# Side-chain replacements in a nanobody against an RNase domain protein

Target, an RNase domain protein: MINIESDFDYLCELIIKDHDFVRDGIDTVKEFISISSHEFSTNLQNALARYCATHRLCIKCGEELESYTYEEDRGEICGMPCSERMTEWYCPNCD

Starting nanobody, numbered sequentially along the chain: DVQLQASGGGSVQAGGSLRLSCVASQNISDRNLLGWYRQVPGSQRERVALIFLENAIYAGSVEGRFTISRDNAKNSIYLQMNNLKPEDSAVYYCRAYFGDGYWGQGTQVTVSS

Computed backbone of the complex, before any changes:
Amino acid sequence: MINIESDFDYLCELIIKDHDFVRDGIDTVKEFISISSHEFSTNLQNALARYCATHRLCIKCGEELESYTYEEDRGEICGMPCSERMTEWYCPNCD
Amino acid sequence: DVQLQASGGGSVQAGGSLRLSCVASQNISDRNLLGWYRQVPGSQRERVALIFLENAIYAGSVEGRFTISRDNAKNSIYLQMNNLKPEDSAVYYCRAYFGDGYWGQGTQVTVSS
Repeated sequence: MINIESDFDYLCELIIKDHDFVRDGIDTVKEFISISSHEFSTNLQNALARYCATHRLCIKCGEELESYTYEEDRGEICGMPCSERMTEWYCPNCD
Repeated sequence: DVQLQASGGGSVQAGGSLRLSCVASQNISDRNLLGWYRQVPGSQRERVALIFLENAIYAGSVEGRFTISRDNAKNSIYLQMNNLKPEDSAVYYCRAYFGDGYWGQGTQVTVSS
């Protein structure tokens, strides 16, 4: 059995780059997902998720993800207060 | 370089049918993304249909009336257009991906009421 994961990454990229707007490309990939067999749909959905993660795009609407940072209290280490800088990614349109 | 030769356009009355053909100069397979687009003067080219493996998608305005297909042995991509409407009048272009995407030269479809 051949692993075709990279074929789906290629297909996803081709479809998205064939459009002037990323959202339209994402919608087209979703159309293929909605009409396809379980195996095809699962592979293409995973490829779409990878594409959006790599390009920092919202999978729901195609907007660029934004980030913010905050300090999280981690208690004390050796009697000293400790915090950790955290970064969260979100969609400015959907979140 | 890859060349795509589209043909089969013409004039037809509303309700009629046409079959467009597109022959590629390079072998096609079920692993090539293939499609048909159309353009009315003054507008952007719009997607009509795409096919990959055994899956096809269509623009909403043509769904149920148009069918995209492929014959790998003939290096050919087809668009069967049934129940044509005046709104379907446009220049139709085939497209195929062999790494990069390539366009055919277009074939005019004119539907008169």

Structures and binding effects alike, however plausible, are computed rather than measured.

## R to K at position 95

Replacing R with K at position 95, in the binder's CDR3, leaves predicted affinity about unchanged. K95 keeps the salt bridge that R95 makes with target D18, although binder L33 loses contact with target L14. Either long, positively charged side chain appears able to serve this acidic site. The starting design remains the reference, the design against which each candidate is compared.

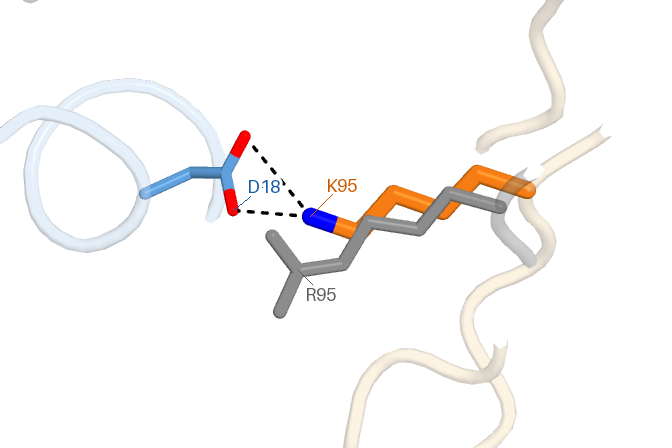
R to K at position 95 beside target D18, with the old side chain in gray, the new one in orange and target residues in blue. Each close-up shows one of several predicted models, with close polar atoms joined by dashes; the description keeps to bonds found in a majority of the models.

## L to N at position 50

The candidate with L to N at position 50, in CDR2, ranks lower than the reference. L50 rests against the aromatic ring of target F32, whereas the N50 candidate cannot be placed reliably on the target. A polar amide is probably a poor partner for this hydrophobic surface, and L50 stays.

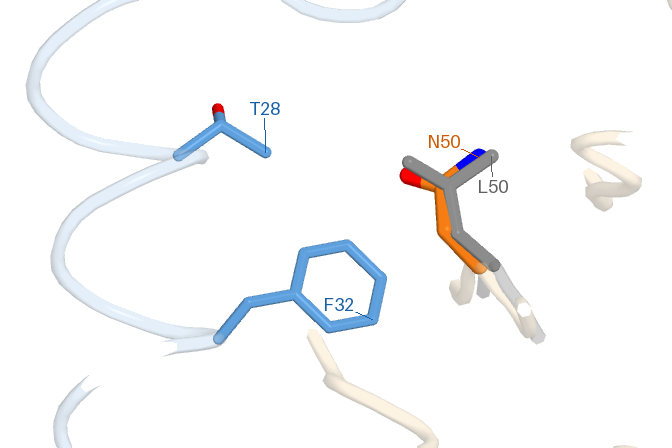
L to N at position 50, with target T28 and F32.

## R to H at position 95

A predicted loss follows the replacement of R with H at position 95. The modelled binding mode becomes uncertain, so no new contacts can be assigned. H is shorter than R or K and mostly uncharged at neutral pH, which may leave it unable to sustain the salt bridge with target D18. R95 is retained.

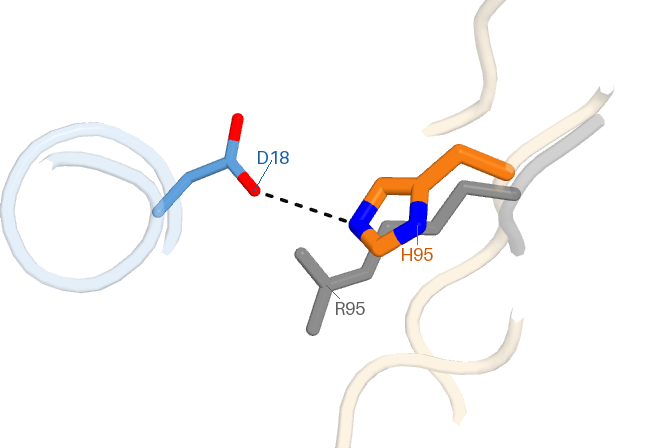
R to H at position 95, with target D18.

## Y to H at position 97

With Y to H at position 97, in CDR3, predicted affinity increases. Y97 lies against target L14 and D18 and forms a hydrogen bond with D18. H97 keeps both interactions with D18 but no longer reaches L14, while binder L33 gains a contact with target I15. The smaller ring may let the neighboring surfaces settle together while preserving the polar link. This candidate becomes the reference.

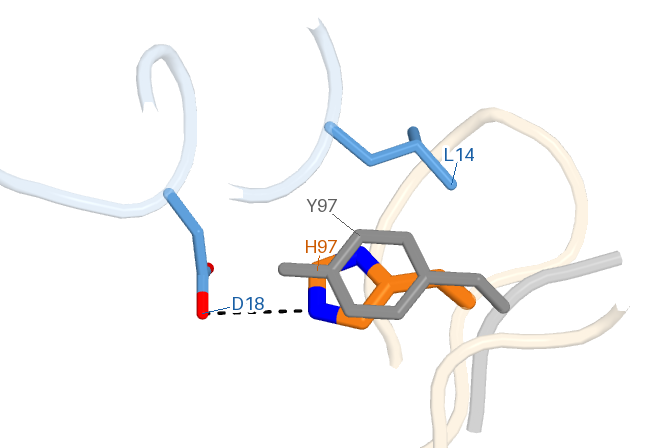
Y to H at position 97, with target L14 and D18.

## R to L at position 31 and R to F at position 95

Combining R to L at position 31, in CDR1, with R to F at position 95 produces a large predicted loss. In the reference, R31 forms a salt bridge with target D7 and R95 forms one with target D18. Neither hydrophobic replacement can pair with a carboxylate, and the candidate has no dependable modelled arrangement. The loss cannot be divided between the replacements, and both are dropped.

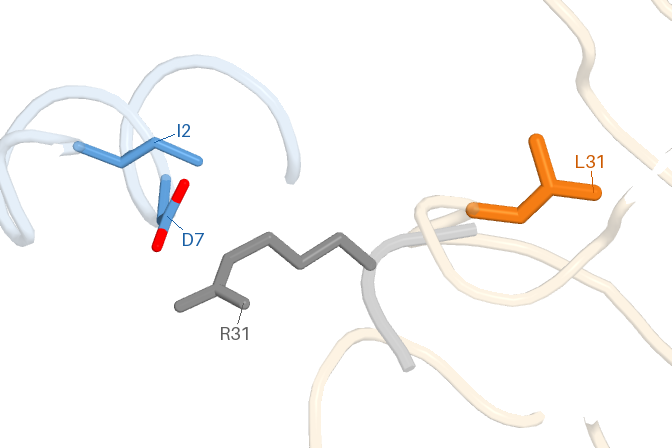
R to L at position 31, with the variant laid onto the earlier design's pose beside target I2 and D7.

## A to T at position 56

The candidate carrying A to T at position 56, in CDR2, scores far below the reference. A56 only grazes target F32 and I35, yet with T56 the position of the binder becomes uncertain. Such marginal contacts do not explain a loss this large, though a β-branched side chain might crowd the site or alter the backbone. A56 is kept.

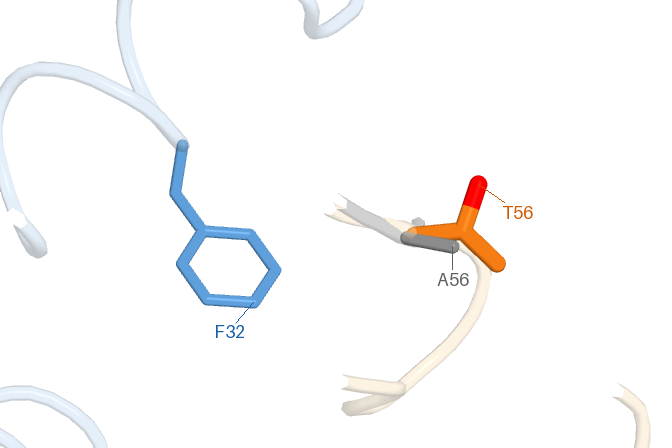
A to T at position 56, with the variant laid onto the earlier design's pose beside target F32.

## R to I at position 31

Predicted affinity is much lower with R to I at position 31. The replacement removes the charge that pairs with target D7, and no reliable complex emerges. Because R95 is intact here, changing position 31 is sufficient for a large loss, plausibly through the missing salt bridge. The reference is unchanged.

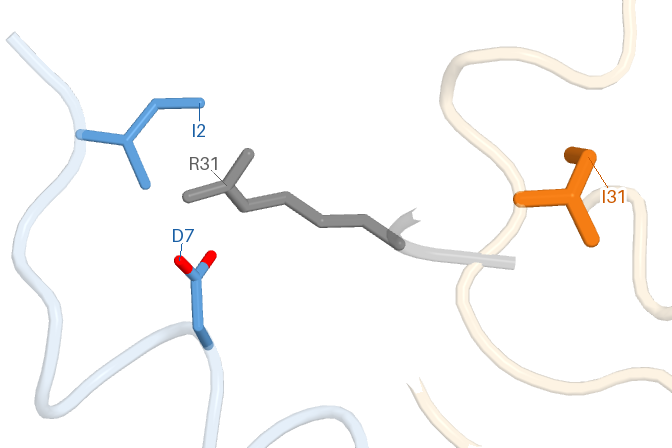
R to I at position 31, with the variant laid onto the earlier design's pose beside target I2 and D7.

## I to L at position 57

Exchanging I for L at position 57, in CDR2, ranks the candidate far lower. I57 sits against E31, F32 and I35 on a target helix, while the L57 candidate has no well-defined placement. The two side chains share size and hydrophobicity but branch at different carbons, which suggests that shape matters here. I57 is retained.

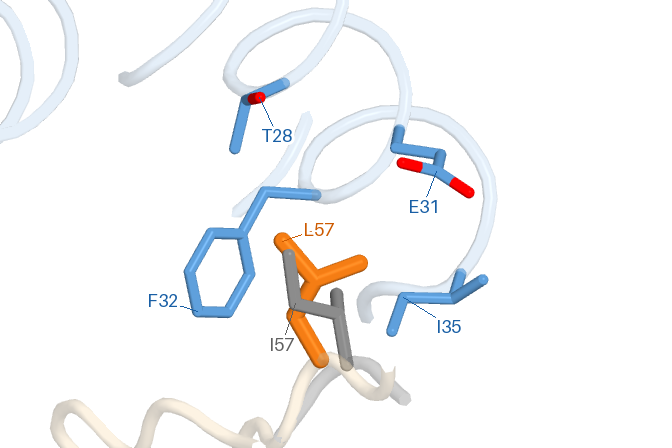
I to L at position 57, with target T28, E31, F32 and I35.

## F to K at position 52

With F to K at position 52, in CDR2, predicted affinity decreases sharply. F52 contacts the hydrophobic target residues L11 and F40, and the K52 candidate yields no trustworthy binding geometry. Burying a charged amine among such residues would probably be costly. The replacement is not carried forward.

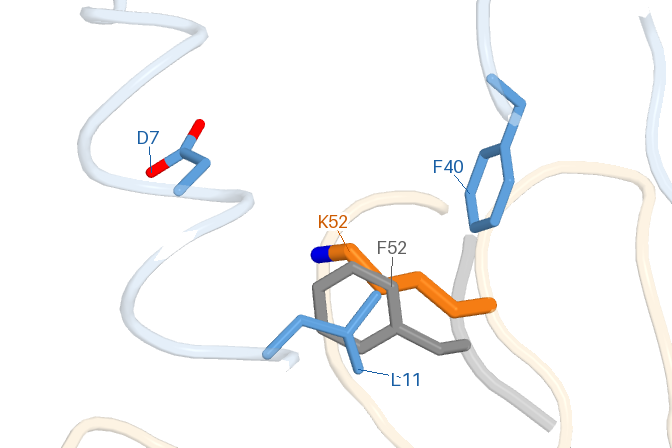
F to K at position 52, with target D7, L11 and F40.

## I to V at position 57

The replacement of I with V at position 57 gives a large predicted loss. V keeps the β-branch of I but is one carbon shorter, and the modelled complex is again uncertain. Together with the L57 result, this suggests that the surface formed by target E31, F32 and I35 needs both the length and the branching of I, which stays.

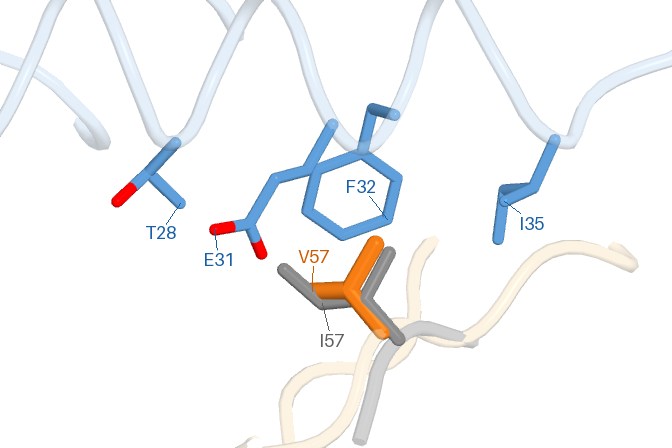
I to V at position 57, with target T28, E31, F32 and I35.

## R to S at position 31

A candidate with R to S at position 31 scores far below the reference. S is polar but short and neutral, so it cannot reproduce the salt bridge with target D7, and the binder is not placed with any certainty. Since both I and S fare poorly, the charge and reach of R31 seem more important than polarity alone. R31 is kept.

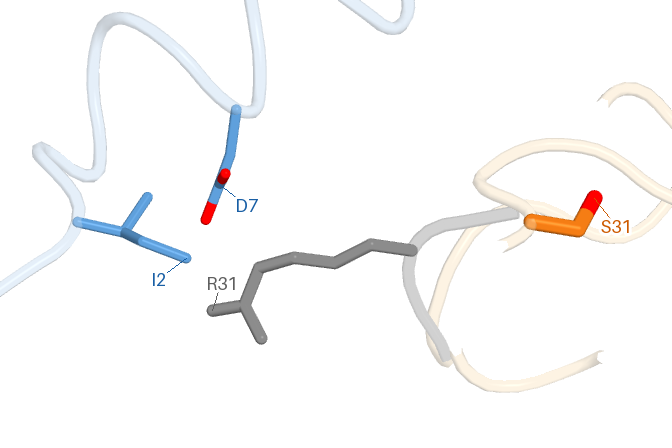
R to S at position 31, with the variant laid onto the earlier design's pose beside target I2 and D7.

## R to N at position 31 and H to Y at position 97

Pairing R to N at position 31 with H to Y at position 97 ranks lower than the reference. N31 loses the salt bridge with target D7 and only brushes target M1 and I2. Y97 recovers its contact with target L14 and keeps the hydrogen bond with D18. Elsewhere, binder L33 loses target I15, and binder N55 moves against target S36.

The candidate both removes a charge and undoes an earlier gain, so either replacement could contribute to the loss. Neither is adopted.

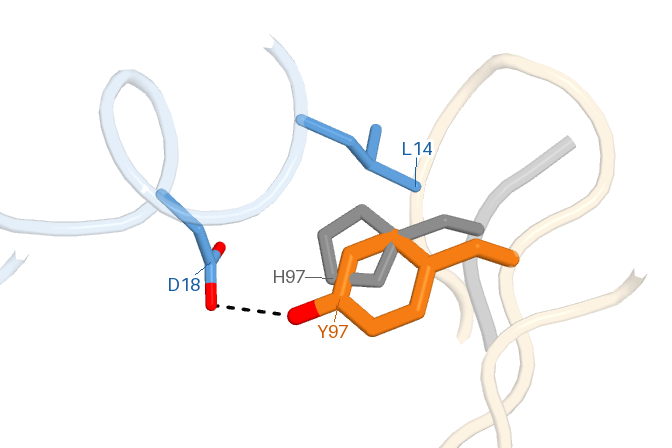
H to Y at position 97, with target L14 and D18.

## N to L at position 55

Predicted affinity decreases with N to L at position 55, in CDR2. N55 lies against target F32 and F40 and forms a hydrogen bond with target S36. L55 touches the same residues but cannot make that bond. In this setting, the added hydrophobic surface apparently does not compensate, and the reference stands.

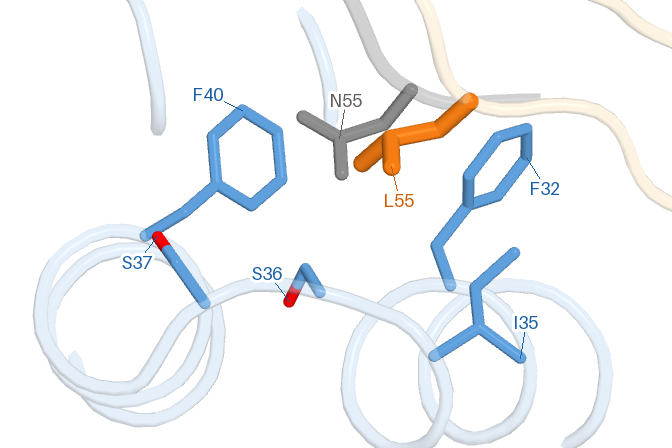
N to L at position 55, with target F32, I35, S36, S37 and F40.

## F to L at position 52 and N to L at position 55

Together, F to L at position 52 and N to L at position 55 give a predicted gain. L52 keeps the contact with target L11, gives up F40 and reaches I15 and F32. L55 again lacks the hydrogen bond with target S36, but now touches I35 as well as F32, S36 and F40. Binder L33 gains contact with target D18, while binder R47 no longer lies against target T28 and H97 loses its hydrogen bond with D18.

Because L55 alone ranks lower, the gain depends on L52, either by itself or in combination with L55; L52 is not tested alone. The smaller side chain at position 52 may allow both to fit the hydrophobic patch more closely. The pair is carried forward in the new reference.

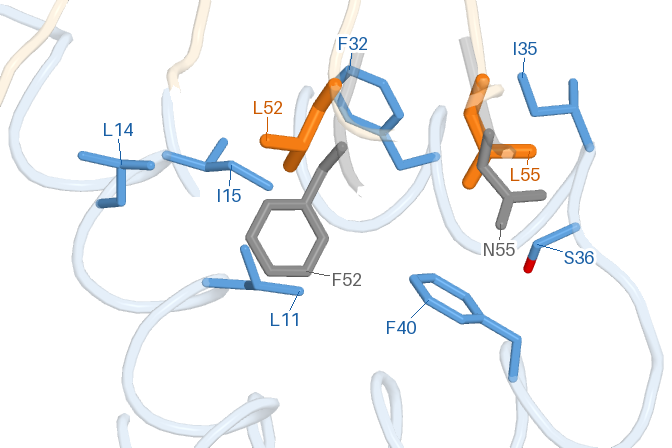
F to L at position 52 and N to L at position 55, with target L11, L14, I15, F32, I35, S36 and F40.

## L to R at position 53

The candidate with L to R at position 53, in CDR2, ranks far lower. L53 contacts target I2 and F40. R53 keeps F40, loses I2 and forms a salt bridge with target D7, and binder H97 regains its hydrogen bond with target D18. However, binder L33 loses target F32, and binder L55 and I57 both lose target I35. The new polar interactions appear not to repay this wider loss of hydrophobic contact, so L53 stays.

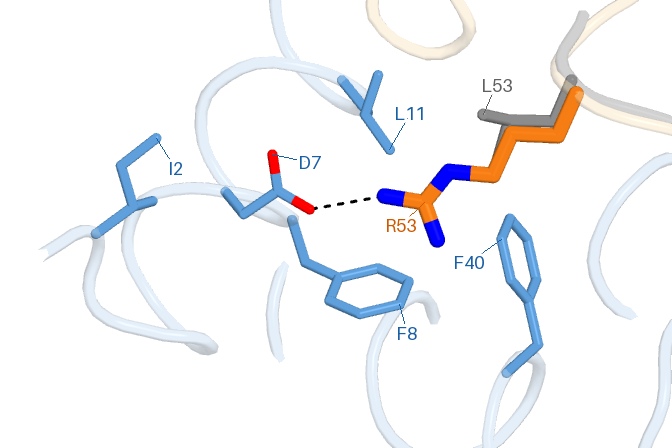
L to R at position 53, with target I2, D7, F8, L11 and F40.

## H to N at position 97

Predicted affinity is much higher with H to N at position 97. In the current reference, H97 touches target L14 and D18 without a hydrogen bond. N97 keeps both contacts and restores the bond with D18. Its compact amide probably fits the available space while presenting a donor to the carboxylate. This candidate becomes the reference.

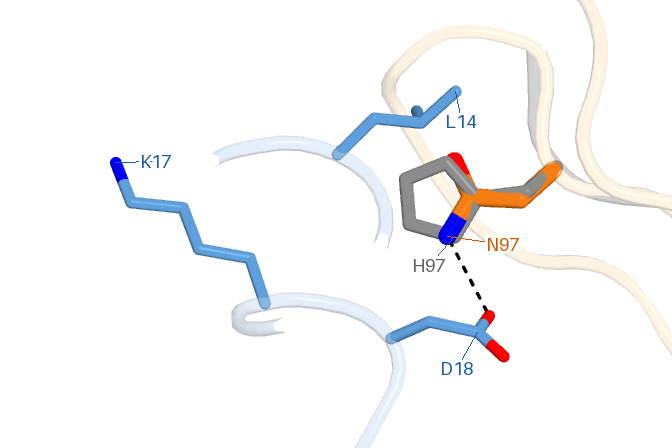
H to N at position 97, with target L14, K17 and D18.

## N to Y at position 97

Replacing N with Y at position 97 causes a large predicted loss. Y97 still touches target L14 but lies against K17 instead of D18, and its hydrogen bond with D18 is absent. Binder Y37, in the framework, gains a hydrogen bond with D18, while binder L33 loses target F32. Y97 does bond with D18 in the starting design and still ranks below H97 there, so bulk is the more consistent explanation. N97 is retained.

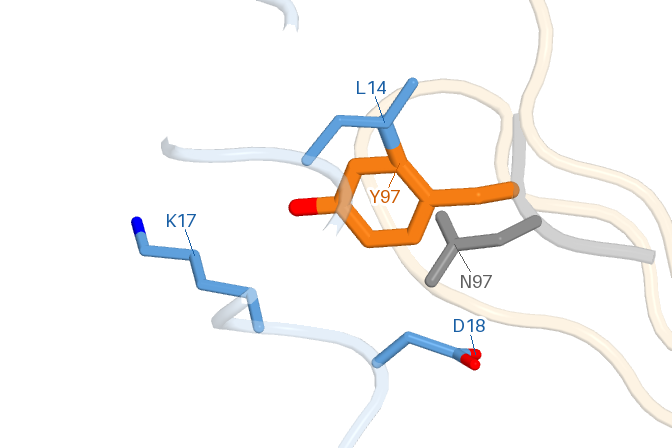
N to Y at position 97, with target L14, K17 and D18.

## The resulting design

The best design carries F to L at position 52, N to L at position 55 and Y to N at position 97. It ranks far higher than the starting design, and its interface is predicted with confidence.

Final sequence: DVQLQASGGGSVQAGGSLRLSCVASQNISDRNLLGWYRQVPGSQRERVALILLELAIYAGSVEGRFTISRDNAKNSIYLQMNNLKPEDSAVYYCRANFGDGYWGQGTQVTVSS

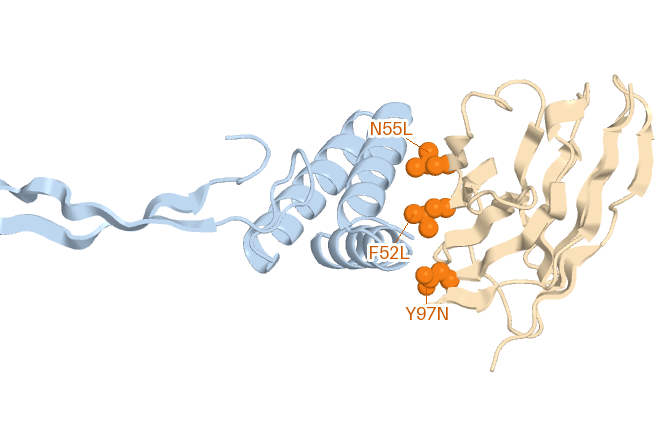
The whole final complex, with the target in pale blue, the binder in pale orange and the side chains that differ from the start as orange spheres.

## What the predictions favor against this target

The predictions favor close hydrophobic contact with target L11, L14, I15, F32, I35 and F40. Binder L33 in CDR1 and L50, L52, L53, L55 and I57 in CDR2 supply most of it. Shape appears to matter as well as hydrophobicity: position 57 prefers I to either L or V, and L55 is favored only alongside L52.

Around this patch, the target's acidic residues are matched by long, positively charged side chains. Binder R31 pairs with target D7, and R95 pairs with target D18, where K serves about equally well in the starting design. Framework R47 pairs with target E31 and forms a hydrogen bond with T28, though no replacement tests it. Position 97 favors a compact hydrogen-bond donor for target D18, with N ahead of H and Y.

The replacements to avoid are neutral residues at binder positions 31 and 95, polar or charged residues at 50, 52 and 53, T in place of the small A56, and a bulky ring at 97. An extra salt bridge is not favored when it comes at the expense of the hydrophobic contacts.